# Fitting a small binder to the strand and helices of a bacterial reductase

The target is 2-hydroxy-3-oxopropionate reductase from the Klebsiella/Raoultella group, and the sequence here may be just one domain of it.

Target sequence: MSTLPKVAVLGLGAMGHAFASNLLKNGFTVAGWNRSPARGEDLQAHGLSLHATPQQAVADAEVIISMLADGEATLEVLAQIAPASQPQAIYCQMGTIGLPETRQAIACCGNFSQR

The binder is a 72-residue miniprotein.

Starting design: SLEIEVESKEKGGRLVLADEGGRITVYVRGPFSAETLRLLIPLLRVLFSGMEEYREAVERIVRRIEELIRAQ

The two are predicted to dock like this:
């Protein structure tokens, strides 16, 4: 039996929704969370496990993909999911916000990795 | 531009890969296992599947990940 990693997608805007859809089409087990849960409801028919909180979405995830629109909201969500995530989880911050904003997110995520 | 940051919770390593119009910027802090890096390659290809505007950027990033694996 082939085993793909369990993936959580945080942020189901245009890109996050497309990521989740692509993962589902390729047989991944996908959990999702978005502040506005209506955005992910259409993917439930394709197997998305849509959760009310980001902590619930990441609980079983081996890979966590973040496509959140706001850098401050991203840092708040990271702090919330850190204690709920698996010890071996891989966190992938993905975005198009530019290198200066990415470097700021990296600096703030230092606390996440230093738990 | 396309920016990807990867953090290994267990090992504390952090990797950022960014593509700005064909230019790849790589920032690496701490170690990554070859197993983690090998997972990222098929994952990135699935995530960006059908996104023509990112095809070349993703393949450039994949090549950089392959180089990092060989450097371990």
């Amino acid at each position: 039996m082939s085993t793909l990693p369990k993936v959580a997608v945080l942020g189901l805007g245009a890109m996050g929704h497309a990521f989740a859809s692509n993962l589902l089409k390729n047989g991944f087990t996908v959990a999702g969370w978005n502040r506005s849960p209506a955005r992910g409801e259409d993917l439930q028919a394709h197997g998305l496990s849509l959760h009310a909180t980001p902590q619930q979405a990441v609980a079983d995830a081996e890979v966590i993909i973040s496509m959140l629109a706001d850098g401050e909201a991203t840092l708040e969500v990271l702090a919330q999911i850190a204690p709920a995530s698996q010890p071996q989880a891989i966190y992938c911050q993905m975005g198009t916000i530019g290198l200066p904003e990415t470097r700021q997110a990296i600096a703030c995520c230092g606390n996440f990795s230093q738990r | 531009s396309l920016e990807i940051e990867v953090e290994s919770k267990e090992k504390g390593g952090r990797l950022v890969l960014a593509d700005e119009g064909g230019r790849i910027t790589v920032y690496v802090r701490g170690p990554f296992s070859a197993e983690t890096l090998r997972l990222l390659i098929p994952l990135l290809r699935v995530l960006f599947s059908g996104m023509e505007e990112y095809r070349e950027a993703v393949e450039r990033i994949v090549r950089r990940i392959e180089e990092l694996i060989r450097a371990q």

The starting design sits on the target in two ways. Its first strand runs along a target strand, where the backbones of the binder's E3, E5 and E7 pair with those of the target's G95, Q93 and Y91. Its first helix lays V46, L47 and F48 over a greasy patch that includes the target's F19 and L23. Between these, the binder's K9 reaches into a target loop, hydrogen-bonding to S85 and to the backbone of A82. M51 and Y54 rest against the target's M15.

Every structure and every binding result below comes from computer prediction; nothing has been measured in a lab. Each design is compared with the parent, the best design so far.

## 1. E5→K / V16→R

What is the expected binding outcome of E5→K/V16→R? Probably unchanged binding, so the parent stays. E5 sits on the first strand, its backbone paired with the target's Q93. K5 loses that pairing and lies near the target's R115, another positive charge. V16, on the second strand, has no firm contact before or after the swap. K9 also loses its backbone bond to the target's A89. These losses would suggest a penalty, and the contacts don't explain why none is predicted.

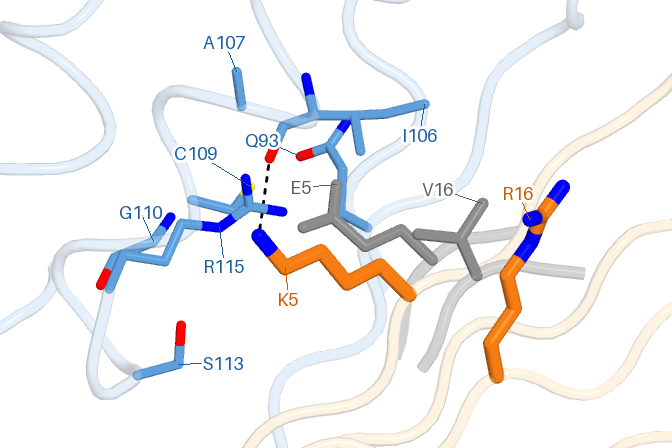
E5→K and V16→R, with the old side chains in gray, the new ones in orange and target residues including Q93, I106 and R115 in blue. Only one of the repeated predictions is pictured each time, with dashes for its possible hydrogen bonds; the discussion ignores those that don't recur across predictions.

## 2. S1→K

Could S1→K weaken or strengthen the binder's predicted grip on the target? Neither; the grip is essentially unchanged, and the parent stays. S1 is in the loop that opens the chain, only grazing the target's G95, T96 and G98. K1 grazes the same residues plus I97, while the binder's Y54 comes to rest against T96. A residue held this loosely probably has little say in binding, whatever its charge.

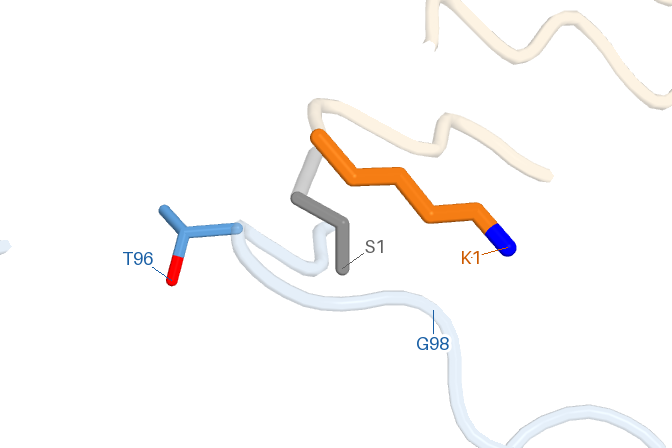
S1→K beside the target's T96 and G98.

## 3. K9→Q / F48→I

Is the K9→Q/F48→I design worse at binding the target than the parent? Yes, it is predicted to be worse, and it is dropped. K9 anchors a binder loop through hydrogen bonds to the target's S85 and to the backbone of A82 and S85; Q9 keeps no firm contact. On the first helix, F48 lies against the target's F19 and M94, while I48 only brushes F19 and N22. The whole binder also moves, and E3 loses its bond to G95. Glutamine lacks lysine's charge and isoleucine lacks an aromatic ring, so either swap could be to blame; the pair can't be separated.

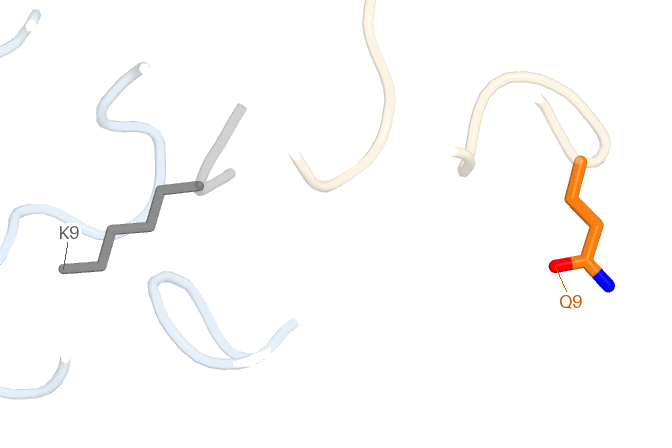
K9→Q, with the old binder laid onto the new pose and no target residue close enough to be drawn.

## 4. Y27→L / F48→Y

True or false: Y27→L/F48→Y would boost the binder's predicted affinity for the target. True; predicted affinity goes up, and this design becomes the new parent. Y27, on the third strand, lies against the target's I106, and L27 gives up that contact. F48, on the first helix, touches the target's F19 and M94; Y48 keeps both and adds M15. Tyrosine retains the aromatic ring, which may be why this spot accepts it. Still, the two swaps arrive together, and the gain belongs to the pair.

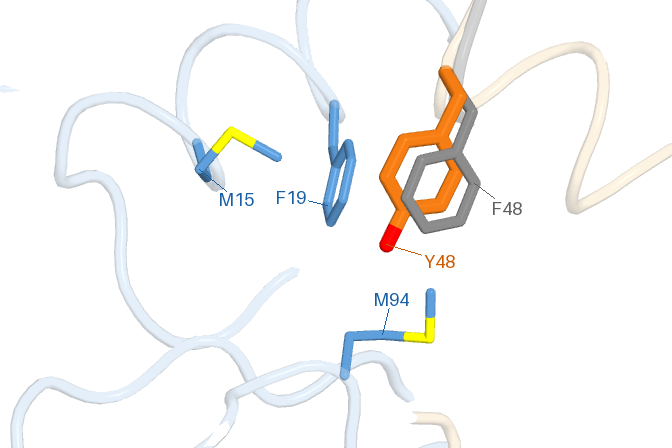
F48→Y with the target's M15, F19 and M94.

## 5. R29→Y

Does R29→Y render the binder less effective at binding the target? No; it is predicted to be equally effective, and the parent stays. R29, on the third strand, has no firm contact with the target. Y29 does find some, resting against I106, F112 and S113, but elsewhere Y48 loses its touch on M15. The new contacts may simply be offset by the lost one.

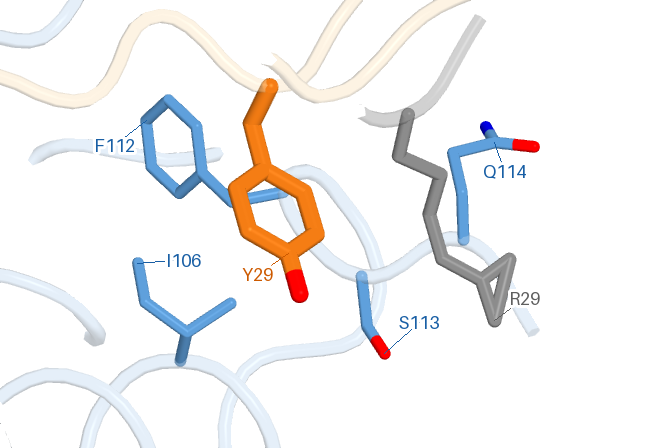
R29→Y, with the old binder laid onto the new pose, near the target's I106, F112, S113 and Q114.

## 6. I4→K

Is I4→K a neutral change as far as predicted binding goes? Yes, neutral, so the parent stays. I4, on the first strand, rests against the target's M94, and K4 has no firm contact. The binder moves: E5 and E7 lose their backbone bonds to Q93 and Y91, while L27, on the third strand, forms a backbone bond to Q93 and V26 settles on M94. One set of contacts replaces another, which may be why the prediction stays level.

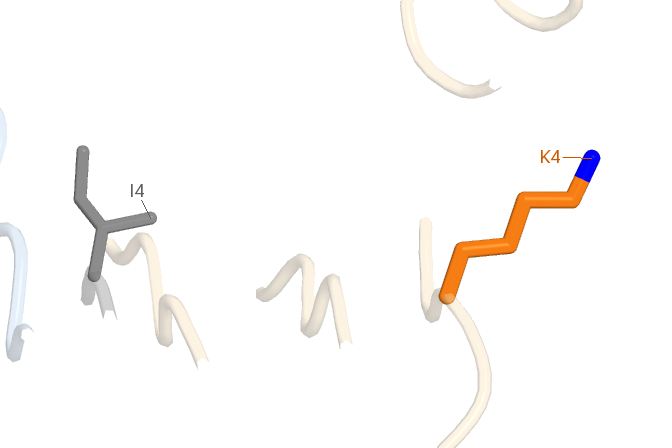
I4→K, with the old binder laid onto the new pose and no target residue close enough to be drawn.

## 7. E3→F

What is the expected binding outcome of E3→F? Probably improved binding, and this design becomes the new parent. E3, near the start of the first strand, makes only loose contact with the target around Q93 to T96. F3 lies firmly against Q93, I97, G98, T102 and I106. Its neighbors gain too: I4 reaches C92, E5 hydrogen-bonds to T102, and V16 rests against T102. A large, greasy ring probably suits this partly hydrophobic surface better than a charged side chain. As the only swap made, it can take the credit.

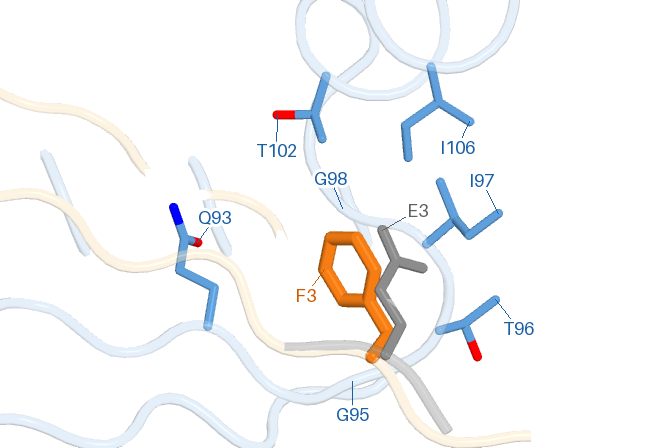
E3→F among the target's Q93, I97, G98, T102 and I106.

## 8. R29→Y

Could R29→Y, now tried beside F3, weaken or strengthen the predicted grip on the target? Neither; the grip is essentially unchanged, and the parent stays. R29 still has no firm contact with the target, and Y29 merely grazes A105. With so little touching on either side of the swap, a level result is unsurprising.

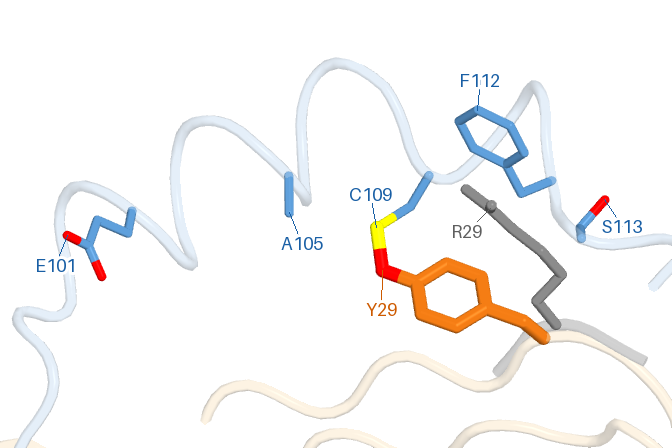
R29→Y near the target's E101, A105, C109, F112 and S113.

## 9. G30→A

Is the G30→A design worse at binding the target than the parent? Yes, it is predicted to be worse, and the parent stays. G30 is in the loop after the third strand and has no firm contact with the target. A30 gains one, against I90, but the binder moves. F3 loses G98 and T102, and I4 loses C92, while new contacts from K11, R14 and V26 don't make up for it. Glycine is the smallest residue, so even one added methyl group may be too much here.

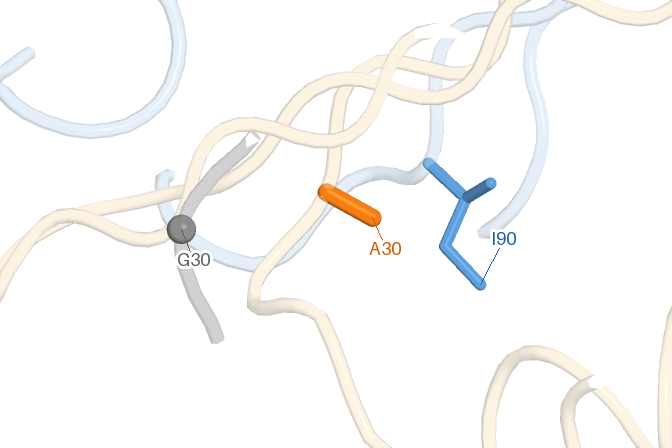
G30→A, with the old binder laid onto the new pose, beside the target's I90.

## 10. F3→Q / L40→E

True or false: F3→Q/L40→E would boost the binder's predicted affinity for the target. False; predicted affinity drops by a large margin, and the parent stays. F3 is well seated against the target's Q93, I97, G98, T102 and I106, but Q3 touches its surroundings only lightly. L40, on the first helix, grazes C92, and E40 does little more. I4 and V6 both lose C92, and E5 loses its bond to T102. Both swaps put a polar side chain in place of a greasy one, which probably hurts, though their shares can't be told apart.

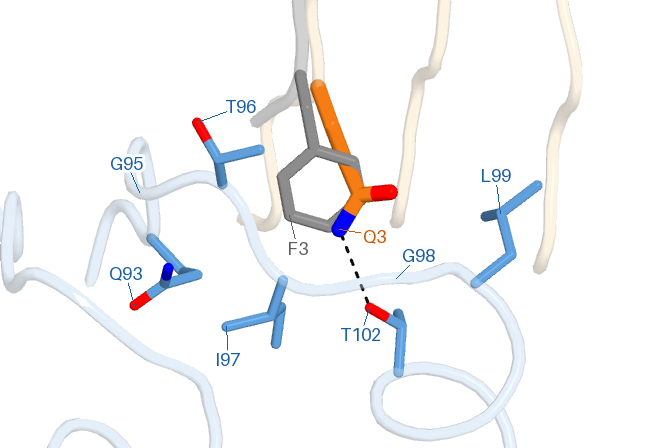
F3→Q with the target's Q93, I97, G98, L99 and T102.

## 11. F3→S / L47→Y

Does F3→S/L47→Y render the binder less effective at binding the target? Yes, it is predicted to be far less effective, and the parent stays. S3 forms a backbone bond with the target's G95 but loses everything the F3 ring touched. L47, on the first helix, sits against F19, L23, I65 and M94, with a backbone bond to N22. Y47 keeps F19 and M94, adds M67 and bonds to the backbone of M94, but loses L23, I65 and N22. Serine is small and polar, a poor stand-in for a large ring; how much the bulkier Y47 adds to the damage is unknown.

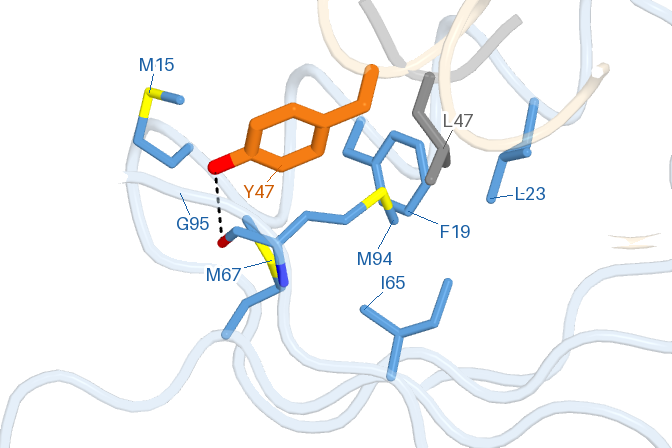
L47→Y with the target's F19, L23, I65, M67 and M94.

## 12. E7→D / L44→N

Is E7→D/L44→N a neutral change as far as predicted binding goes? No, it's strongly detrimental, and the parent stays. E7, on the first strand, pairs its backbone with the target's Y91, and D7 has no firm contact. L44, on the first helix, only grazes M94, and so does N44. The binder ends up in a different pose altogether. Asparagine is far more polar than leucine and may unsettle the helix's greasy side, but this pair alone can't show which swap matters more.

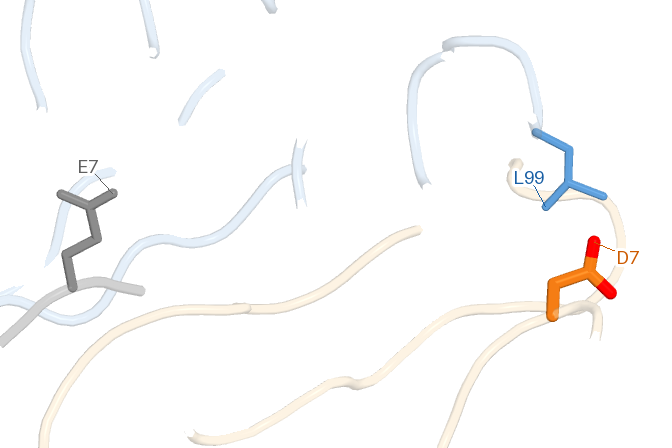
E7→D, with the old binder laid onto the new pose, near the target's L99.

## 13. I4→F

What is the expected binding outcome of I4→F? Probably diminished binding, so the parent stays. I4 lies against the target's C92 and M94, and F4 holds neither. The binder moves, F3 loses G98 and T102, and E5 loses its bond to Q93. T25, on the third strand, bonds to G95 instead. Phenylalanine is as greasy as isoleucine, so its greater size is the likelier problem. I4→K was level, but in a parent without F3, which had less to lose.

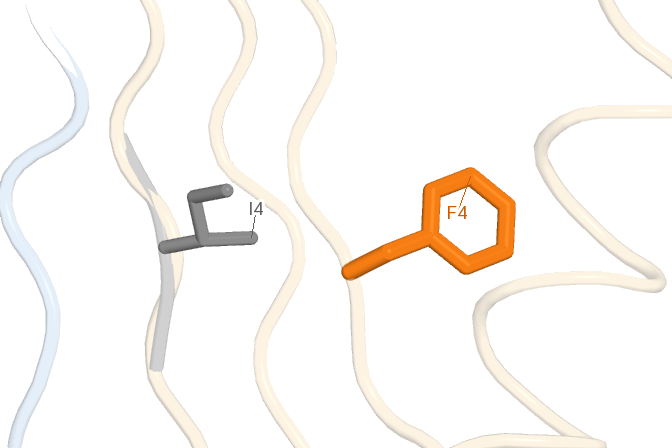
I4→F, with the old binder laid onto the new pose and no target residue close enough to be drawn.

## 14. E7→D

Could E7→D, on its own this time, weaken or strengthen the predicted grip on the target? It weakens it, and the parent stays. The backbone bond between E7 and the target's Y91 disappears, and the binder moves. L27 and R29, on the third strand, now pair with Q93 and Y91, while F3 loses G98 and T102 and I4 loses C92. Aspartate has the same charge and is only slightly shorter, so the contacts don't explain why the swap upsets the pose.

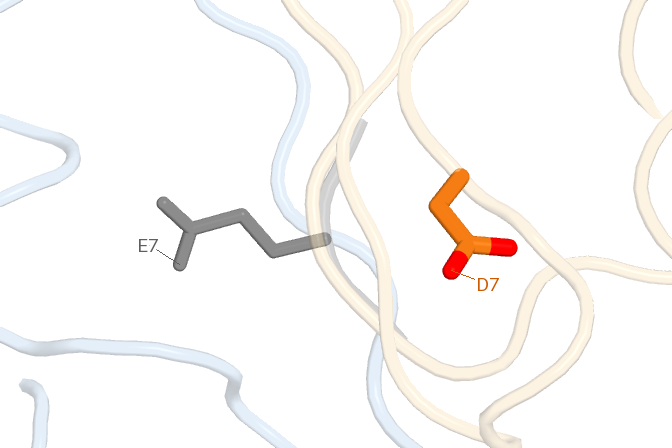
E7→D, with the old binder laid onto the new pose and no target residue close enough to be drawn.

## 15. E5→D

Is the E5→D design worse at binding the target than the parent? Yes, it is predicted to be worse, and the parent stays. E5 bonds to the target's T102 and pairs its backbone with Q93. D5 loses both and rests against I106 instead. The binder moves, and I4 lets go of C92 and M94. The shorter acid probably can't reach T102 as glutamate does. E5→K was level, but in a parent where that bond did not yet exist.

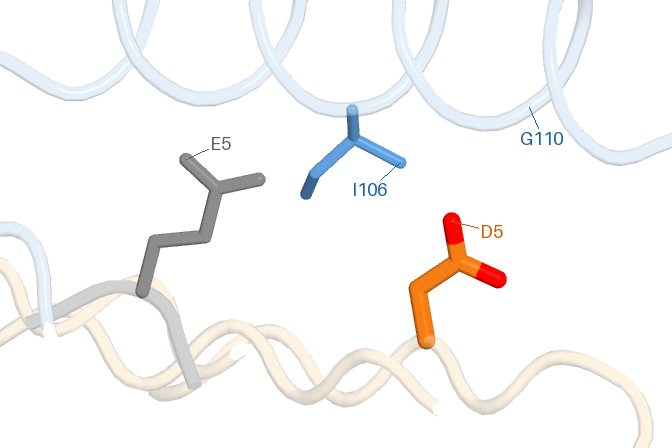
E5→D, with the old binder laid onto the new pose, near the target's I106 and G110.

## 16. E10→D / R29→Y

True or false: E10→D/R29→Y would boost the binder's predicted affinity for the target. False; predicted affinity stays level, and so does the choice of parent. E10, in the loop beside K9, pairs its backbone with the target's P87. D10 keeps that bond and also rests against P87 and Q88. Y29 again just grazes A105. The charge at position 10 is unchanged and its bond survives, which fits a level result.

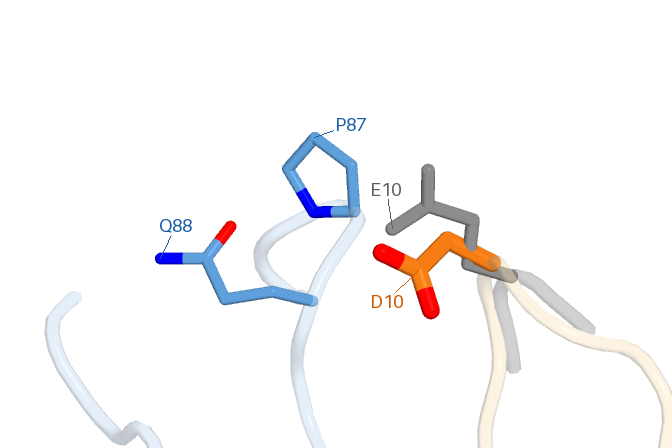
E10→D beside the target's P87 and Q88.

## 17. T36→V

Does T36→V render the binder less effective at binding the target? Yes, it is predicted to be less effective, and the parent stays. T36, on the first helix, rests against the target's I90, and V36 does the same. The losses come elsewhere, as the binder moves and F3 gives up G98 and T102 while I4 gives up C92. Valine is close to threonine in size but lacks its hydroxyl, which may matter, though the contacts at this position don't show how.

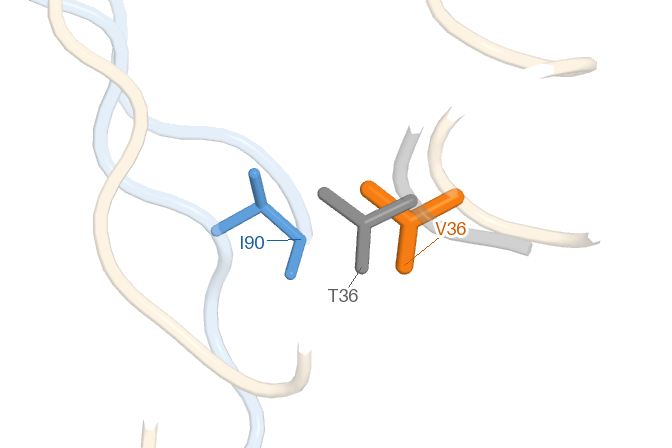
T36→V beside the target's I90.

## The best design

The best design is the one that became the parent at E3→F. It carries three swaps from the start, E3→F, Y27→L and F48→Y, and is predicted to bind far better than the starting design.

Best design: SLFIEVESKEKGGRLVLADEGGRITVLVRGPFSAETLRLLIPLLRVLYSGMEEYREAVERIVRRIEELIRAQ

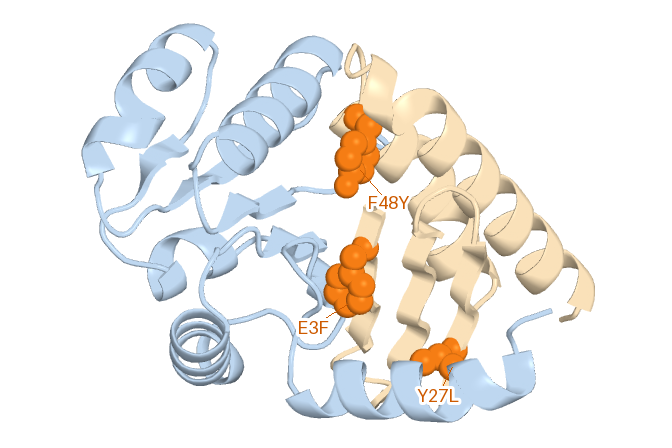
The whole complex, with the target in pale blue, the binder in pale orange and the side chains that differ from the start as orange spheres.

## What this target wants from a binder

The predictions favor a first strand that pairs with the target's Q93 and Y91 and carries well-matched side chains. Position 3 wants a large, greasy ring to lie against I97, G98, T102 and I106. E3→F helps by itself, and both designs that replace F3 with a small or polar residue fall far behind, though each carries a second swap. Position 4 suits isoleucine better than bulkier phenylalanine. With F3 in place, positions 5 and 7 favor glutamate over the shorter aspartate.

On the first helix, the predictions favor greasy residues at 46 and 47, facing the target's F19, L23 and F28, and an aromatic at 48, near M15, F19 and M94. Tyrosine at 48 came in together with L27, so its own share is unknown. L27 now rests against A105, I106 and C109. Lysine at position 9 looks worth keeping for its bonds around S85, although its loss was tested only alongside F48→I.

Some positions are forgiving: 1 accepts lysine, 29 accepts tyrosine, and 10 accepts aspartate, at least alongside Y29. What the predictions advise against is disturbing G30 or T36, or making small trims to the first strand. Such swaps look mild, yet they tend to move the whole binder and loosen F3 or I4 from the target.